Designing a nanobody against a bacterial DUF2262 domain-containing protein

The target is a bacterial DUF2262 domain-containing protein: MSNIIYNEHEEAYELPYKLWDGMTTVRFYTENEETIIKNLSDIAVKLARLDGGRNTLAAMLIDDGFYEGGNADALAKGMKLRNVYVDIDDEETVVCFETGTEDGYMEGFVHVELFGELFEITGWAD

The starting nanobody, numbered sequentially along its chain: EVQLQASGGGLVQAGGSLRLSCAASRSMESFYISGWYRQAPGKQRELVASINSGGSTYYPDSVKGRFAISRDNAENTVYLQMNSLKPEDTAVYYCNTALEGRRRFWGQGTQVTVSS

All structures and outcomes here are computed predictions, and none has been tested by experiment.

What happens if the binder's CDR1 takes the mutation isoleucine 33 to leucine, where the isoleucine only grazes target Thr122 and Trp124? The design is predicted to bind more tightly and becomes the reference for further mutations. Leu33 rests against target His111, although binder Arg103 loses its salt bridge to target Asp87. Leucine branches farther from the backbone, which probably suits this spot better.

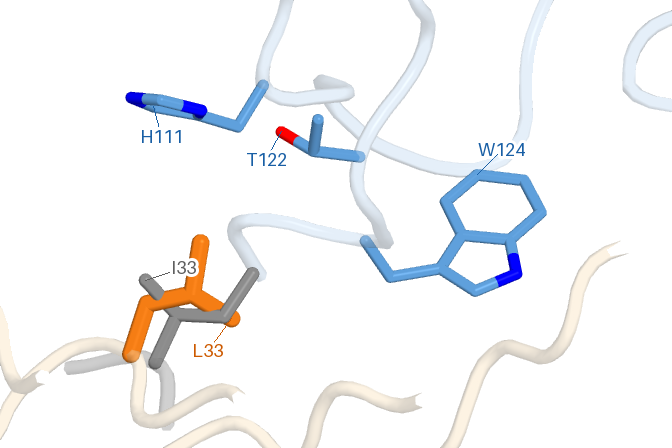
Isoleucine 33 to leucine, with the old side chain gray, the new one orange, and target His111, Thr122 and Trp124 blue. These views use one predicted model apiece and draw its polar contacts as dashes; the text goes by what most predictions agree on, which may be fewer bonds.

In CDR3, binder Arg104 forms salt bridges with target Asp87 and Glu113. What does arginine 104 to asparagine do? The prediction is about level, so the reference stays. Asn104 hydrogen-bonds to target Tyr85, which may offset the lost charge pairs.

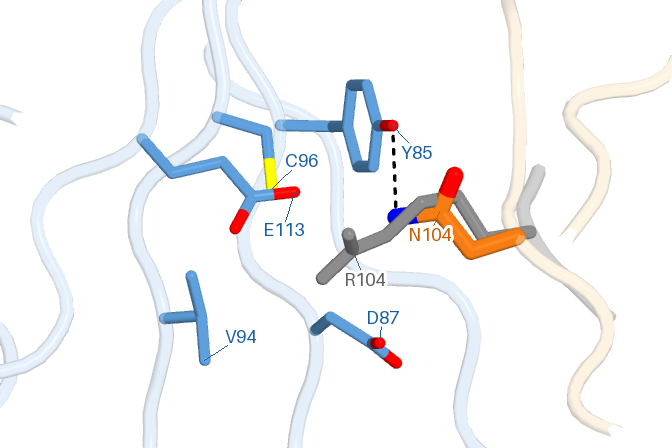
Arginine 104 to asparagine, beside target Tyr85, Asp87 and Glu113.

Binder Tyr58, in CDR2, lies against target Phe66, Ile121, Thr122 and Gly123. How does tyrosine 58 to glycine fare? It is predicted to bind far more weakly and is dropped. Gly58 only brushes target Trp124, the nanobody shifts, and its framework Tyr37 loses contact with target Glu113. The ring's broad packing probably helps hold the whole binder in position.

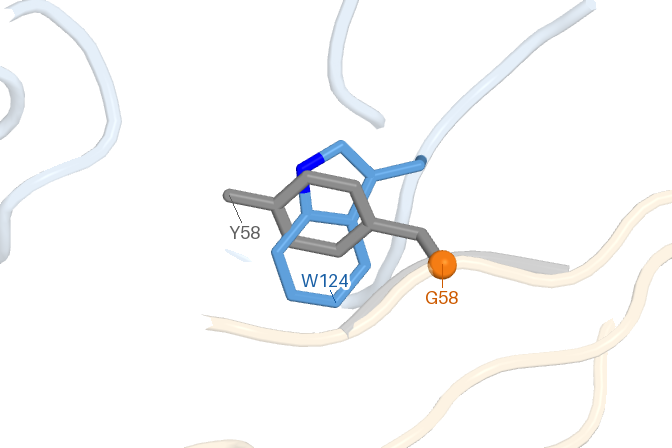
Tyrosine 58 to glycine near target Trp124, with the old binder laid onto the new pose.

What about arginine 102 to lysine, at a CDR3 position whose backbone hydrogen-bonds to target Tyr85? Predicted binding is essentially unchanged, and the reference stands. Lys102 leans on target Tyr29, so one long, positive side chain seems able to stand in for the other.

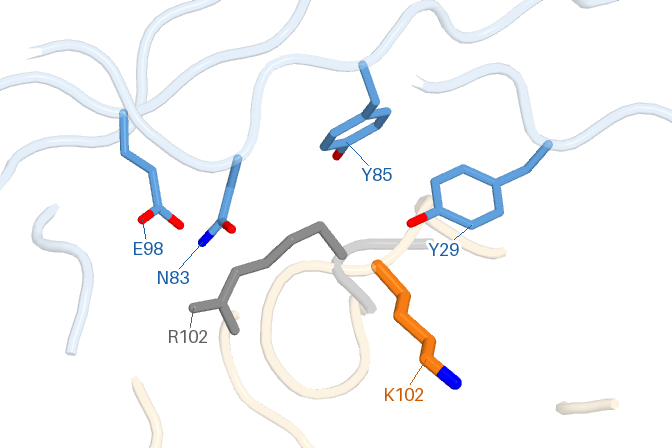
Arginine 102 to lysine, among target Tyr29, Asn83, Tyr85 and Glu98.

Binder Ser50, in CDR2, hydrogen-bonds to the backbone of target Thr122. What follows from serine 50 to aspartate? The design comes out far behind in the prediction, with no reliable placement on the target. Aspartate normally cannot donate a hydrogen bond as serine does, and its charge may be costly to bury here.

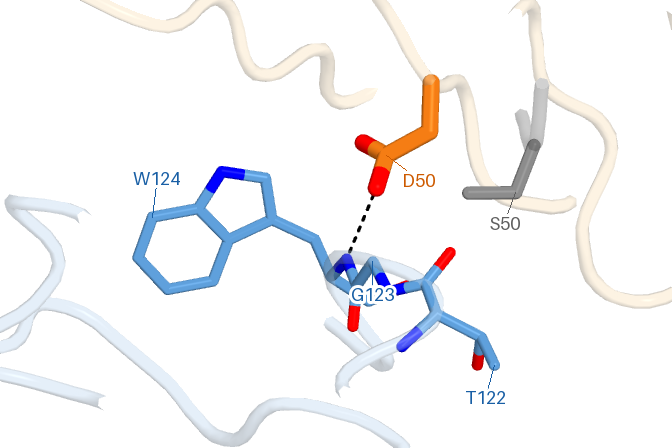
Serine 50 to aspartate, beside target Thr122, Gly123 and Trp124.

Suppose tyrosine 58 to alanine, arginine 103 to phenylalanine and arginine 104 to valine come together. In the reference, the tyrosine covers the target's Phe66 patch, Arg103 touches target Tyr29, and Arg104 pairs with target Asp87 and Glu113. Where does this design land? Far behind in the prediction. The binder shifts, with Ala58 against target Gly65 and Phe66, Phe103 skimming target Tyr85, and Val104 on target His111 and Thr122. Losing the tyrosine ring is a plausible cause, given the glycine result, but the three effects cannot be separated.

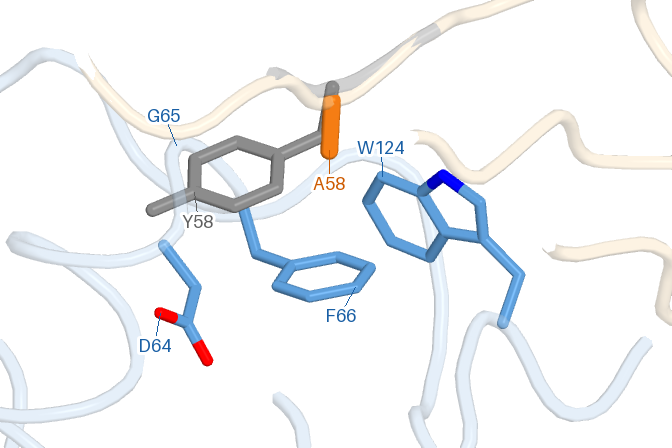
Tyrosine 58 to alanine near target Gly65 and Phe66, with the old binder laid onto the new pose.

How does arginine 102 to asparagine compare, given the arginine's backbone bond to target Tyr85? It comes out ahead in the prediction and becomes the reference. Asn102 keeps that bond and also nestles against target Asn83 and Tyr85. A short, neutral amide may settle more readily on this strand.

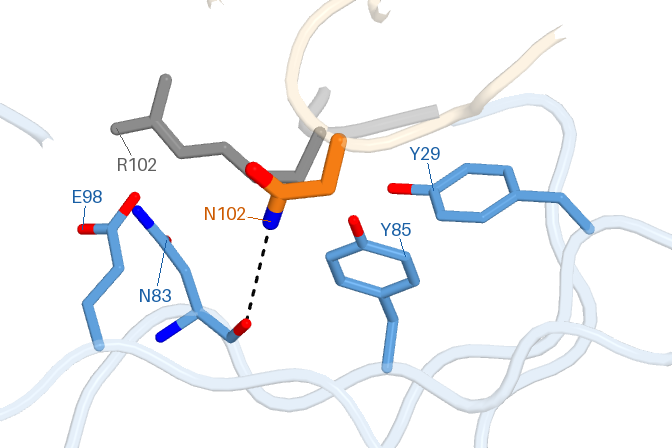
Arginine 102 to asparagine, among target Tyr29, Asn83, Tyr85 and Glu98.

Now take glutamate 29 to aspartate, asparagine 52 to serine and asparagine 102 to arginine. Binder Glu29, in CDR1, has no lasting target contact; Asn52, in CDR2, hydrogen-bonds to the backbone of target Trp124; and Asn102 lies on target Asn83 and Tyr85. What is the net effect? The design is predicted to bind more weakly and is set aside. Asp29 still makes no lasting contact, binder Ser52 and Ser53 bond to target Asp126, and Arg102 meets target Tyr29. These contacts may not repay those given up.

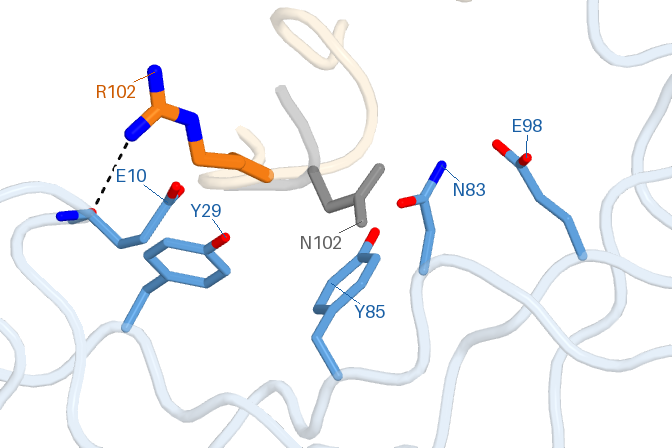
Asparagine 102 to arginine, near target Tyr29, Asn83 and Tyr85.

And asparagine 52 to serine alone, replacing the amide that bonds to the target's Trp124 backbone? It falls far behind the reference in the prediction. Ser52 bonds to target Asp126 instead, as does the backbone of binder Gly54. In this setting, the bond to the target's backbone appears to be worth more than its replacements.

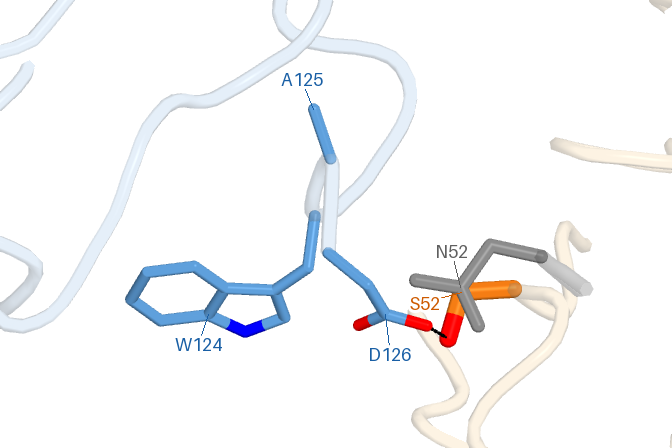
Asparagine 52 to serine, beside target Trp124, Ala125 and Asp126.

What of tyrosine 58 to lysine, where the ring spans target Phe66 and Ile121 through Gly123? Predicted binding is far weaker, and no dependable pose emerges. Lysine is long, but being flexible and charged it is probably a poor substitute for a flat aromatic surface.

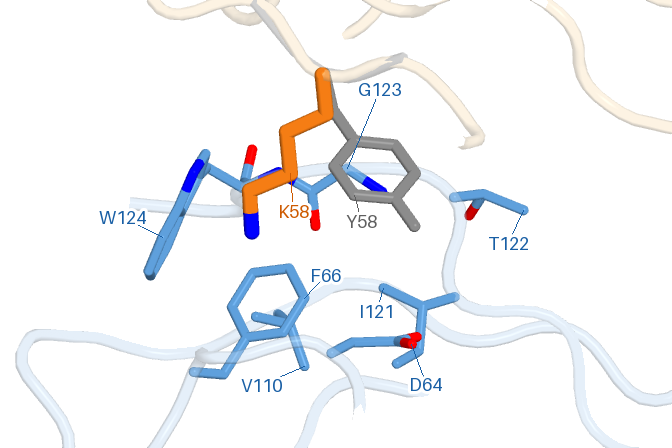
Tyrosine 58 to lysine, laid onto the earlier pose near target Phe66, Ile121, Thr122 and Gly123.

What does asparagine 52 to glycine do at the binder's link to the backbone of target Trp124? The design is predicted to bind far more weakly. Gly52 has no lasting contact and the nanobody moves, parting binder Tyr32 from its hydrogen bond to target Glu98 and binder Arg104 from its salt bridge to target Asp87. A polar side chain at 52 seems to help position the other loops.

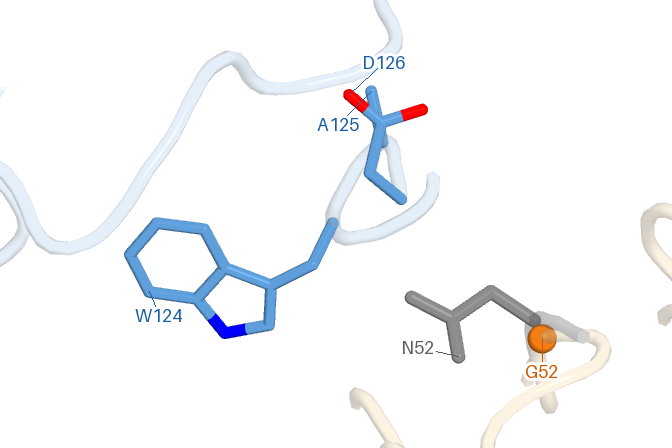
Asparagine 52 to glycine, beside target Trp124, Ala125 and Asp126.

Within CDR2, Ser50 bonds to the target's Thr122 backbone, Ser56 rests on target Trp124, and Thr57 just grazes that tryptophan. How do serine 50 to leucine, serine 56 to arginine and threonine 57 to leucine fare together? They come out far behind in the prediction, with a pose too uncertain to read. Added bulk and the lost hydroxyl at 50 are both possible causes.

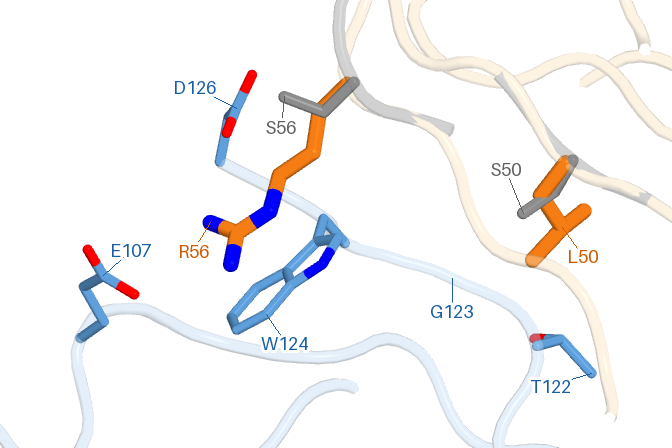
Serine 50 to leucine and serine 56 to arginine, laid onto the earlier pose near target Thr122 and Trp124.

Consider leucine 33 to phenylalanine, serine 50 to threonine and asparagine 52 to leucine, at positions touching target His111, Thr122 and Trp124 respectively. Which way does the prediction go? Toward far weaker binding, with no trustworthy placement. Threonine keeps a hydroxyl, but it and phenylalanine add bulk, while leucine cannot make the amide's hydrogen bond. Any of these could contribute.

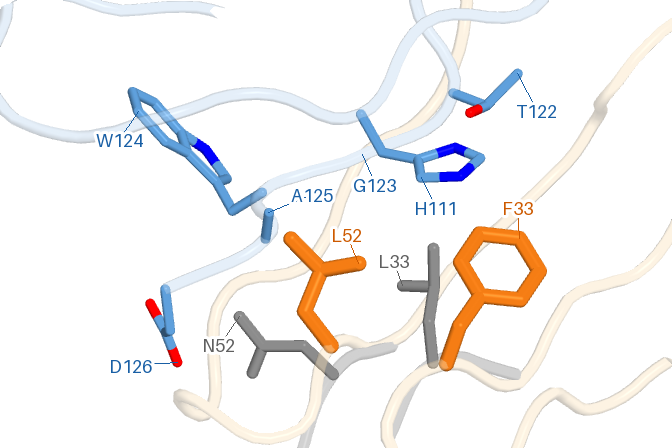
Asparagine 52 to leucine and leucine 33 to phenylalanine, laid onto the earlier pose near target His111 and Trp124.

Binder Tyr32, in CDR1, hydrogen-bonds to target Glu98, Ser50 bonds to target Thr122, and Arg104 engages target Tyr85, Asp87 and Glu113. What comes of tyrosine 32 to leucine, serine 50 to alanine and arginine 104 to tryptophan? The design lands far behind in the prediction and has no clear position on the target. Removing polar contacts from all three loops at once may be the reason.

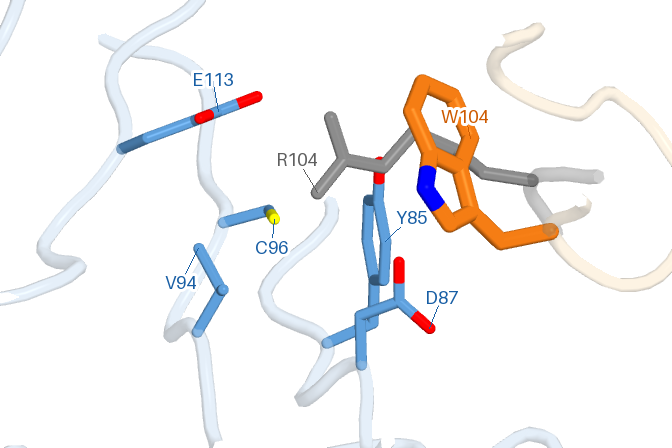
Arginine 104 to tryptophan, laid onto the earlier pose near target Tyr85, Asp87 and Glu113.

In the reference, Asn52 still bonds to the target's Trp124 backbone, CDR3's Gly101 has no lasting contact, and Asn102 lies on target Asn83 and Tyr85. What if asparagine 52 to serine, glycine 101 to asparagine and asparagine 102 to arginine are combined? This design is predicted to bind more tightly and becomes the reference. Binder Ser52 and the Gly54 backbone bond to target Asp126, while Asn101 rests on target Tyr29 and bonds to it through its own backbone. Arg102 stays on target Asn83 and Tyr85 and forms a salt bridge with target Glu98, despite the nearby positive charge of target Arg82.

Ser52 and Arg102 came out behind when accompanied by Asp29 and Gly101, so Asn101 may be what lets them work, perhaps by steadying CDR3. No design tests it alone.

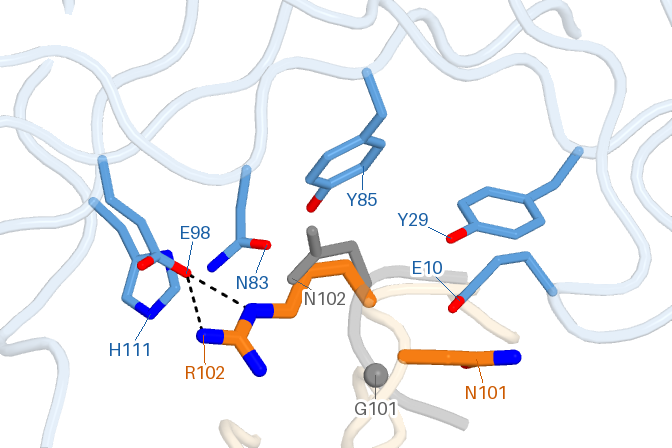
Asparagine 102 to arginine and glycine 101 to asparagine, near target Tyr29, Asn83, Tyr85 and Glu98.

With binder Ser52 on target Asp126, and binder Asn101 and Arg103 on target Tyr29, what follows from serine 52 to asparagine, asparagine 101 to glycine and arginine 103 to asparagine? The design comes out behind in the prediction. Asn52 bonds to both target Trp124 and Asp126, and Asn103 still touches target Tyr29. But Gly101 merely brushes target Tyr85, and binder Arg102 loses its salt bridge to target Glu98, consistent with Asn101 helping to position its neighbor.

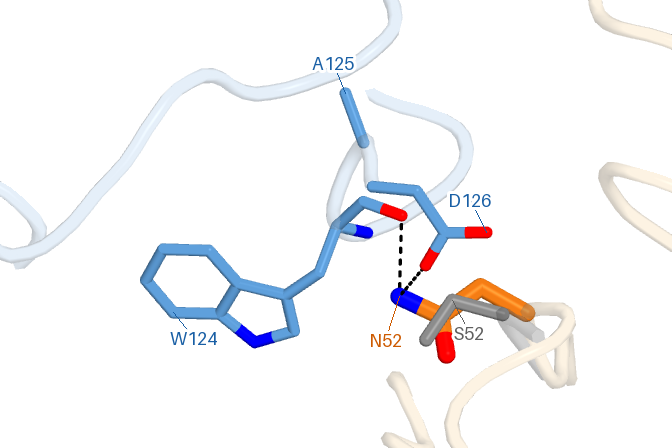
Serine 52 to asparagine, beside target Trp124, Ala125 and Asp126.

How does arginine 102 to tryptophan fare, where the arginine lies on target Asn83 and Tyr85 and pairs with target Glu98? It is predicted to bind more weakly, so the arginine stays. Trp102 spreads across target Tyr29, Asn83, Tyr85, Glu98 and His111, but the wider contact apparently does not repay the lost salt bridge in this version of the loop.

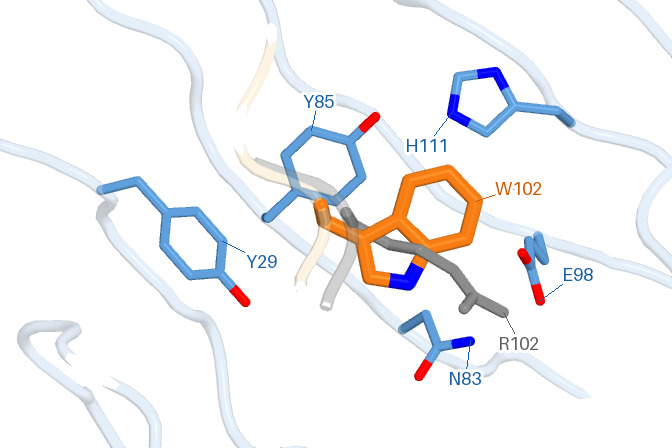
Arginine 102 to tryptophan, among target Tyr29, Asn83, Tyr85, Glu98 and His111.

The best design overall carries isoleucine 33 to leucine, asparagine 52 to serine and glycine 101 to asparagine, with position 102 back at its original arginine. Its interface is modelled with confidence, and it is predicted to bind far more tightly than the starting nanobody.

Its sequence is: EVQLQASGGGLVQAGGSLRLSCAASRSMESFYLSGWYRQAPGKQRELVASISSGGSTYYPDSVKGRFAISRDNAENTVYLQMNSLKPEDTAVYYCNTALENRRRFWGQGTQVTVSS

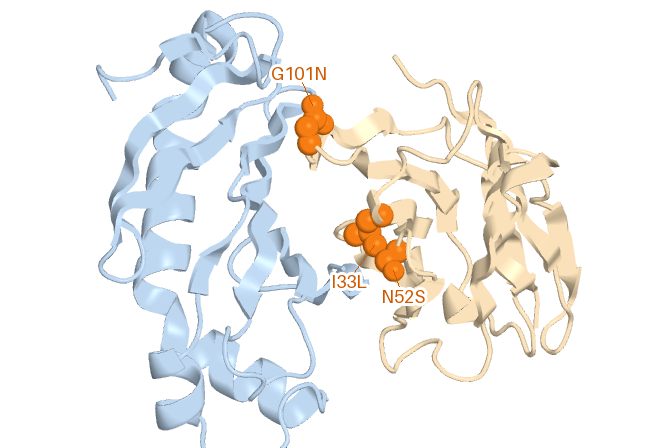
The final complex, with the target pale blue, the binder pale orange and the side chains that differ from the start as orange spheres.

So what does this target want from a binder? In CDR2, the predictions favor an aromatic Tyr58 over target Phe66 and Ile121 through Gly123, and a small Ser50 bonded to the target's Thr122 backbone. They also favor a hydrogen-bonding side chain at 52, where serine comes out ahead only alongside Asn101 and Arg102. Binder Leu33 suits target His111, while framework Tyr37 and Leu47, never mutated, bond to target Glu113 and Glu120.

In CDR3, the favored combination sets Asn101 on target Tyr29 and Arg102 against target Glu98; with glycine at 101, asparagine does better at 102. Binder Arg104 pairs with target Asp87 and Glu113, though asparagine does about as well where tried. The predictions argue against losing the ring at 58, placing an acid at 50, removing the side chain at 52 or putting tryptophan at 102, and every design that replaces Ser50 falls far behind.